The starting design was a 70-residue minibinder modelled against an HTH hxlR-type domain-containing protein from Alphaproteobacteria.

Target sequence: MTTPAYQDCPVEDALRILTGKWRLLVLFRLCKGPQRFNALQRSLSPVTQKVLTITLRKLEADGLIWRKSANTIPPEVTYGLTEHGAALEPVLDALGRWRMGEADRSRKHTRKVQR

Starting binder: SEEERRRRILRRVAREIRRLYEEGEISEETYRMLMKIVNVAMEKKLPPKPVEILAEILEEIAEAAAAENQ

Predicted complex (target, then binder):
Amino acid sequence: MTTPAYQDCPVEDALRILTGKWRLLVLFRLCKGPQRFNALQRSLSPVTQKVLTITLRKLEADGLIWRKSANTIPPEVTYGLTEHGAALEPVLDALGRWRMGEADRSRKHTRKVQR
Amino acid sequence: SEEERRRRILRRVAREIRRLYEEGEISEETYRMLMKIVNVAMEKKLPPKPVEILAEILEEIAEAAAAENQ
């Protein structure tokens, strides 16, 4: 049985690969508190709306985030970490610190470091 | 036990990441990032469900990085 025409294997593989990377980045952003879709998209540029939507759906299905729609027009959708998602916070924090440390070492390796 | 299962999952992922690095499929930067995550997860003794999902995510990132090298 073939997949729907939209889900060609090469395209699906590419989207799956991108979703894997973006799942950690979305979780990282949500450690700072609940965020609206557009705020997440802006903070995760150049992520596309399609990739972000797929990423959020997978995180929700895995039980790592919750999704809440407000009764507004148009509805505002907010995402946040569940208890399971929050359990990953120490790992996500370490990733963030590691990335900042790498950037600092690249730009500031000529500064004296005493300790 | 659950603790042994979590350690097995994380060790399996670490072996896959190391193998990809040794075969030249992923960069040193990617390798160090992924191993940092695994090591923190090992130290923090995360609940079982988050560990399983994290392992899946790390494998997908490693596979994407390897594919990009090709």

All structures and outcomes here were computed, and none was measured.

The binder lay with its second and third helices against a mostly helical surface. On helix 2, Met33 and Lys36 rested against target Trp98, while Ile37 and Val40 covered a nonpolar patch formed by target Val91, Ala94 and Leu95. On helix 3, Pro50 met target His84, Ala87 and Leu88, Ile57 and Ile61 shared target Leu24, and Glu60 formed a salt bridge with target Arg23.

## Round 1: positions 41, 46 and 56

The binder replacements Ala41Gly, Leu46Arg and Glu56Lys gave a large predicted loss, so the start remained the working design. No reliable pose emerged. Ala41 had grazed target Val91, Leu46 had leaned on it, and Glu56 had paired with target Lys58. Charge beside a nonpolar patch, repulsion between lysines or a helix loosened by glycine could each have contributed.

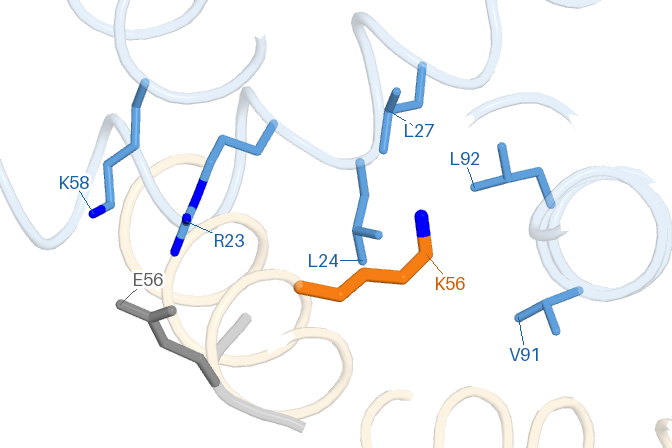
Glu56Lys laid onto the earlier pose, with the old side chain gray, the new one orange, and target residues including Arg23 and Lys58 blue. Here and below, any dashes link polar atoms that lie close in one sampled model; only those that persist from model to model count as bonds in the text.

## Round 2: positions 29 and 56

Glu29Ile with Glu56Asn was computed to be favorable and became the working design. Glu29 had only brushed target Trp98, whereas Ile29 settled against target Ile17. Asn56 gave up the salt bridge to target Lys58 but removed a negative charge near target Asp62. Binder Glu68 also gained a hydrogen bond to target Thr19. Either replacement might have supplied the benefit.

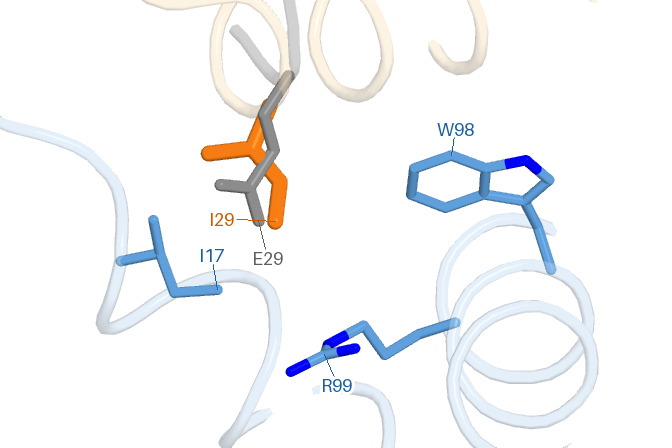
Glu29Ile with target Ile17, Trp98 and Arg99.

## Round 3: position 36

Lys36Asp scored far below the working design and was dropped. Lysine had lain along target Leu95 and Trp98; aspartate kept only Trp98, adding a hydrogen bond to it. Although some packing appeared elsewhere, binder Ile29 left target Ile17 and binder Arg32 lost its salt bridge to target Glu102, which may have outweighed the gains.

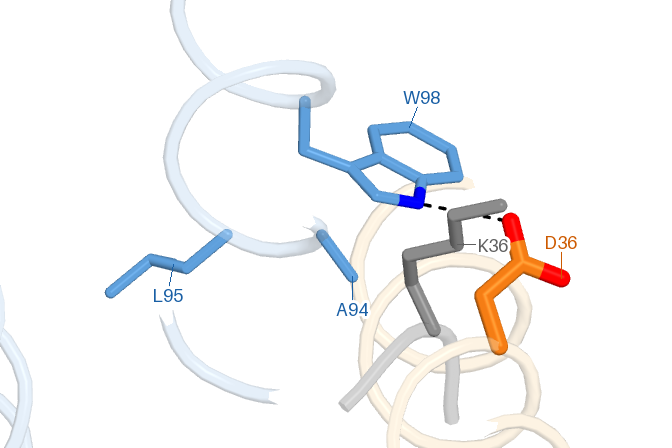
Lys36Asp with target Ala94, Leu95 and Trp98.

## Round 4: positions 32, 36 and 50

With Arg32Leu, Lys36Ala and Pro50Phe, predicted affinity fell sharply, and none was kept. The binder could not be placed with confidence. Two long side chains had been taken from beside target Trp98, and phenylalanine may have been too large for proline's seat against target His84, Ala87 and Leu88.

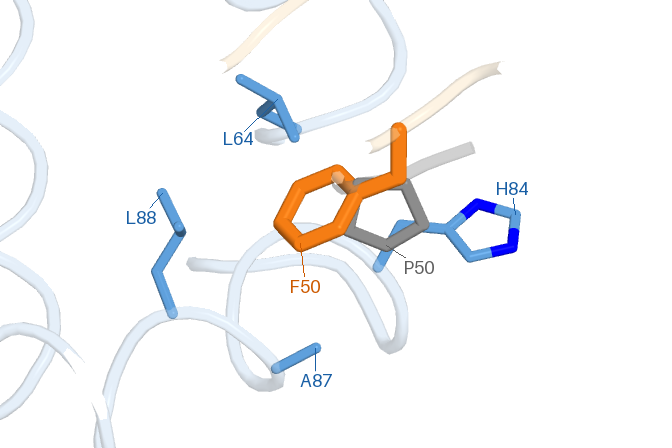
Pro50Phe with target Leu64, His84, Ala87 and Leu88.

## Round 5: positions 29, 36 and 37

Ile29Glu, Lys36Asp and Ile37Leu together outperformed the working design in silico and were carried forward. The restored Glu29 paired with target Arg105, Asp36 hydrogen-bonded to target Trp98, and Leu37 reached target Ala94 as well as Val91 and Leu95.

Lys36Asp alone had been a large predicted loss, so its effect depended on its company. Leucine may have filled the patch better, or Glu29 may have steadied that part of the helix, but this round did not separate them.

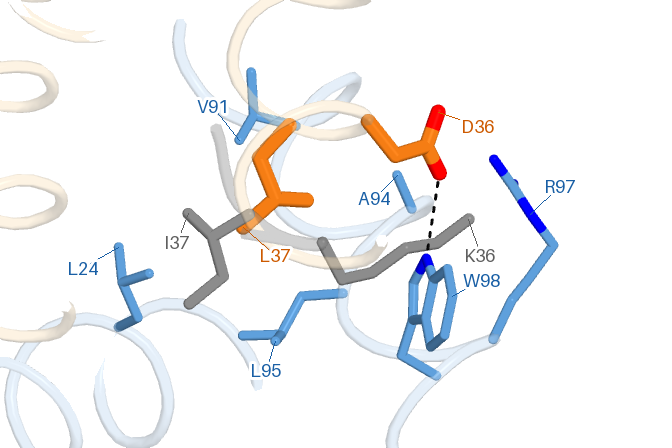
Ile37Leu and Lys36Asp with target Val91, Ala94, Leu95, Arg97 and Trp98.

## Round 6: position 33

Met33Ala was computed to be strongly unfavorable and was set aside. Methionine had reached target Trp98, while alanine made no lasting contact, and binder Arg32 lost that ring too. A long, flexible side chain probably suited the broad aromatic surface better than a methyl group.

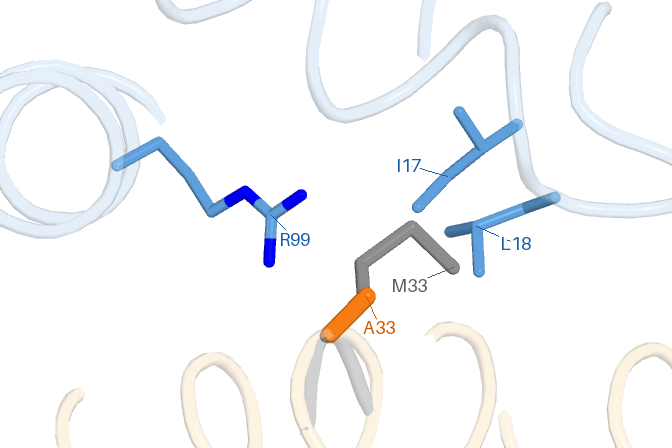
Met33Ala, with the old binder laid onto the new pose, near target Ile17, Leu18 and Arg99.

## Round 7: positions 44, 49 and 60

Lys44Phe, Lys49His and Glu60Tyr underperformed badly in silico, leaving the working design unchanged. The lysines had touched target Pro90 and His84, respectively, and Glu60 had paired with target Arg23. Losing that charge pair was a plausible cost, but there was no trustworthy pose to check.

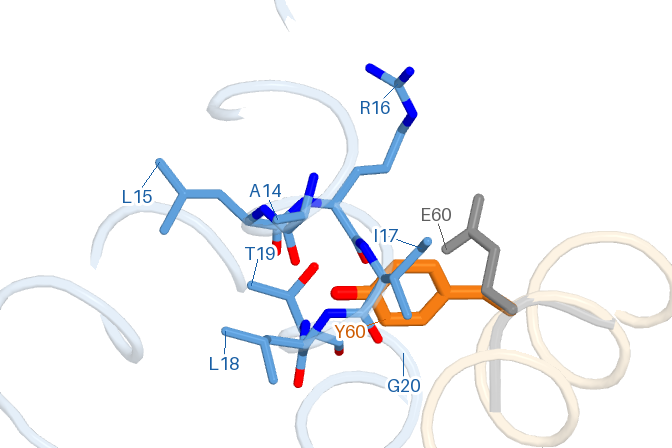
Glu60Tyr laid onto the earlier pose, near target Arg16, Ile17 and Gly20.

## Round 8: position 46

Leu46Val brought a predicted gain and entered the working design. In the loop between helices 2 and 3, leucine had pressed on target Pro90, whereas valine only skimmed target Ala87, Leu88 and Val91. The contacts did not explain the gain; perhaps the smaller residue suited the loop itself.

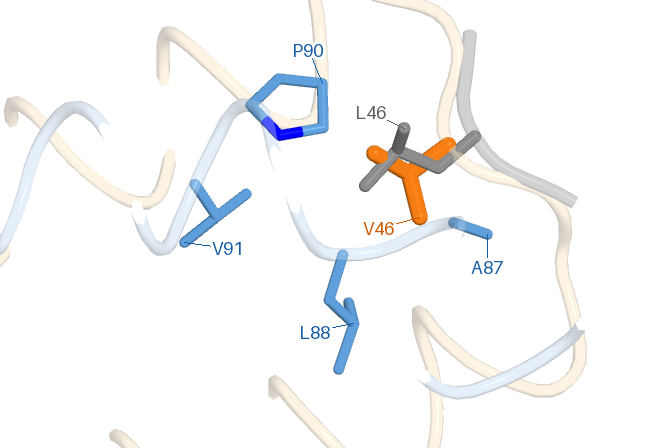
Leu46Val with target Ala87, Leu88, Pro90 and Val91.

## Round 9: positions 32, 33 and 57

Arg32Tyr, Met33Gln and Ile57Leu scored far below the working design and were discarded. The binder shifted, and neither Tyr32 nor Gln33 kept its predecessor's hold on target Trp98. Ile57 had spanned target Gly20, Arg23 and Leu24, but leucine retained only Arg23. Thinner packing on both helices probably contributed.

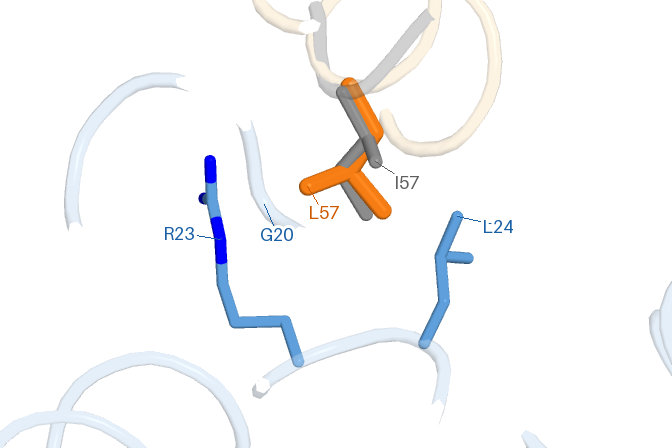
Ile57Leu with target Gly20, Arg23 and Leu24.

## Round 10: positions 37 and 61

Predicted affinity fell steeply with Leu37Ile and Ile61Glu, and neither was retained. In an altered pose, Ile37 kept target Val91 but lost Ala94 and Leu95. Glu61 lost isoleucine's contact with target Lys21 and put a charged side chain beside nonpolar target Leu24. Either change could have been costly.

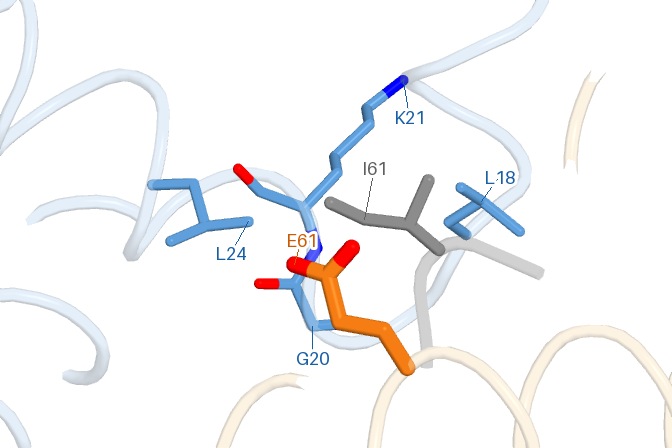
Ile61Glu with target Gly20, Lys21 and Leu24.

## Round 11: position 37

Leu37Val alone produced a large predicted loss, so leucine stayed. Valine still met target Val91 and Leu95 but no longer Ala94, which binder Val40 picked up while leaving target Pro90. This suggested that leucine's longer reach mattered, and that being nonpolar was not enough.

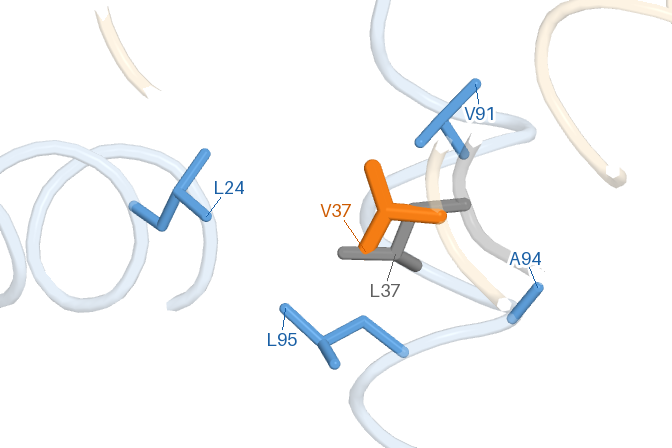
Leu37Val with target Leu24, Val91, Ala94 and Leu95.

## Round 12: position 41

Ala41Ile was computed to be highly unfavorable and was not adopted. Alanine had made only glancing contact with target Val91, yet isoleucine left no dependable pose. A residue that makes little contact can still sit where there is no spare room, as seemed likely here.

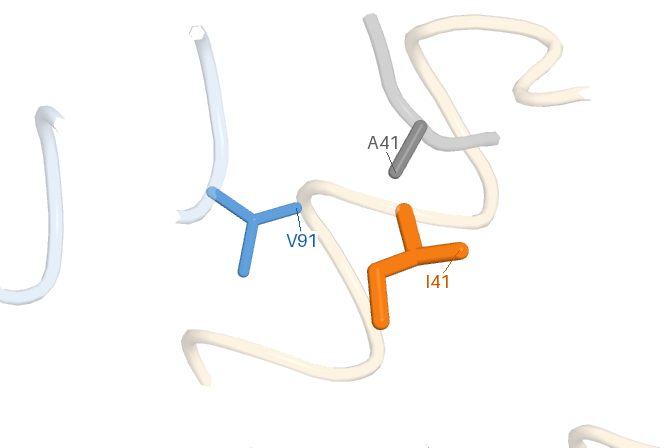
Ala41Ile beside target Val91.

## Round 13: positions 41 and 47

Ala41Phe with Pro47Ile scored far below the working design, which stood. The binder's placement was again uncertain. Crowding near target Val91 would fit the previous round, although removing Pro47, which had rested on target Ala87 and may have shaped the loop, could also have mattered.

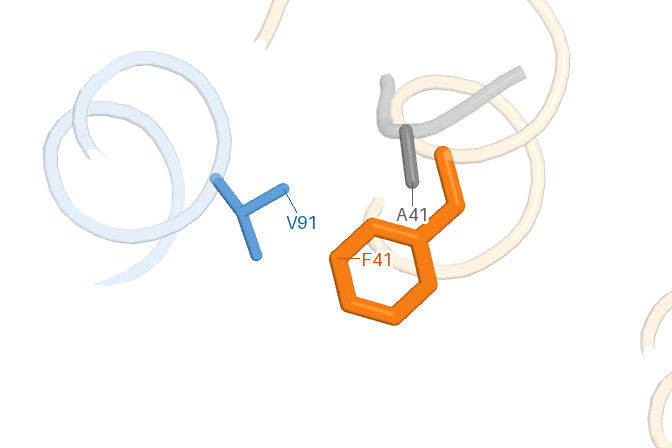
Ala41Phe laid onto the earlier pose beside target Val91.

## Round 14: positions 44, 54 and 60

Lys44Glu, Leu54Tyr and Glu60Asp gave a heavy predicted loss and were dropped. Glu44 and Tyr54 widened their contacts, but the binder moved, and its Arg32 and Asp36 left target Trp98. Glu60 had bridged target Arg16 and Arg23; aspartate held only Arg23, perhaps because it was one carbon shorter.

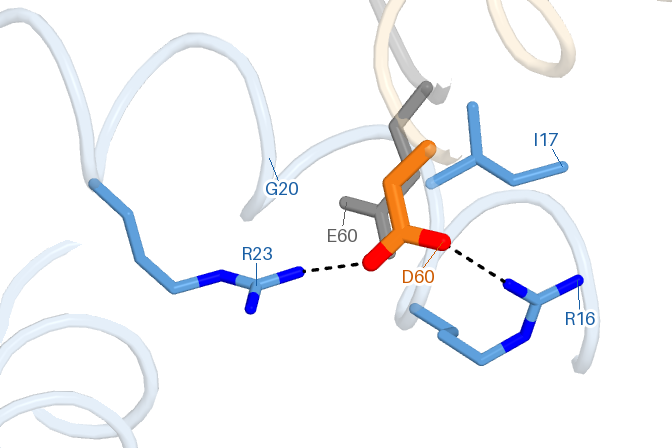
Glu60Asp with target Arg16, Ile17, Gly20 and Arg23.

## Round 15: positions 36, 37 and 63

Asp36Glu, Leu37Phe and Glu63Arg underperformed in silico and were not kept. Asp36 had made a salt bridge with target Arg97 and a hydrogen bond to target Trp98. Glutamate made neither, suggesting that length mattered alongside charge. Phe37 traded target Ala94 for Leu24, and position 63 lost its faint contact with target Ile17.

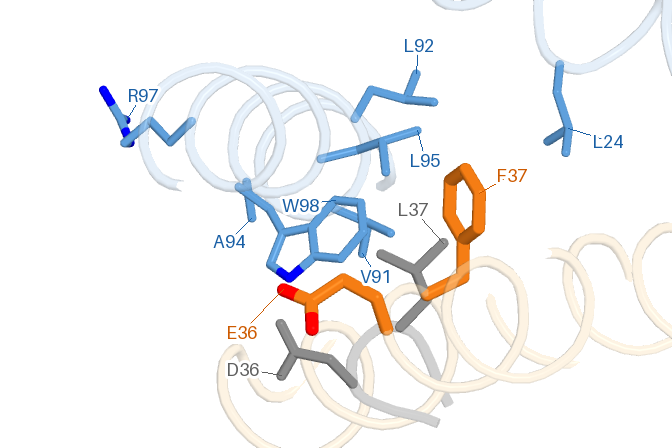
Leu37Phe and Asp36Glu with target Leu24, Val91, Leu95, Arg97 and Trp98.

## Round 16: positions 33 and 36

Met33Ala with Asp36Ala lowered predicted affinity, and the working design was retained. Both alanines touched target Trp98 in a shifted pose, but Asp36's polar bonds were gone. The loss was milder than for Met33Ala in round 6, possibly because binder Arg32 regained target Glu102, though the working design also differed.

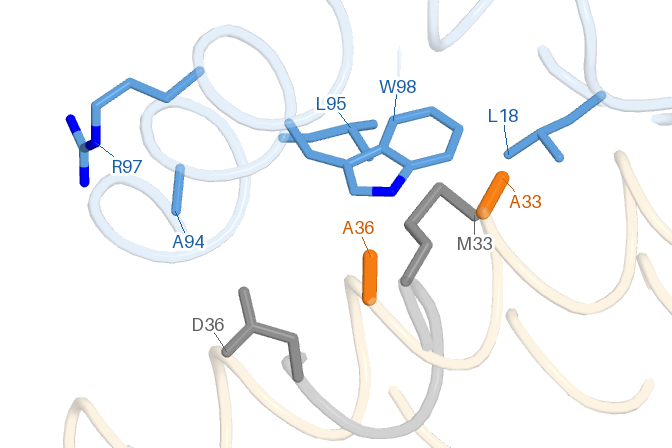
Asp36Ala and Met33Ala with target Leu18, Arg97 and Trp98.

## The resulting design

The best design overall came from round 8 and carried Lys36Asp, Ile37Leu, Leu46Val and Glu56Asn. It scored far above the start, with a confidently predicted interface.

Final binder: SEEERRRRILRRVAREIRRLYEEGEISEETYRMLMDLVNVAMEKKVPPKPVEILANILEEIAEAAAAENQ

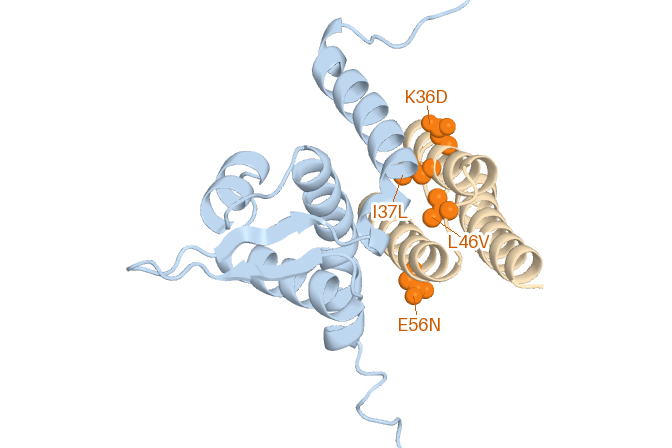
The whole final complex, with the target pale blue, the binder pale orange, and side chains that differ from the start as orange spheres.

## What the predictions favored

On binder helix 2, the predictions favored leucine at 37 for target Val91, Ala94 and Leu95, with Val40 alongside, and the long side chains of Arg32 and Met33 against target Trp98. Aspartate at 36 engaged target Arg97 and Trp98, but was part of a gain only when it arrived with Glu29 and Leu37. In the binder's loop, valine was preferred to leucine at 46.

On helix 3, the favored design kept Pro50 and Leu54 against target Leu88, nonpolar Ile57 and Ile61 around target Gly20 and Leu24, and Glu60 reaching target Arg16 and Arg23. These positions were changed only in combinations, so their individual needs were less certain.

The predictions argued most directly against adding bulk at binder position 41 and shortening the side chains at 33 or 37. More tentatively, they disfavored a charge at 61 and a change in the length of the acids at 36 and 60.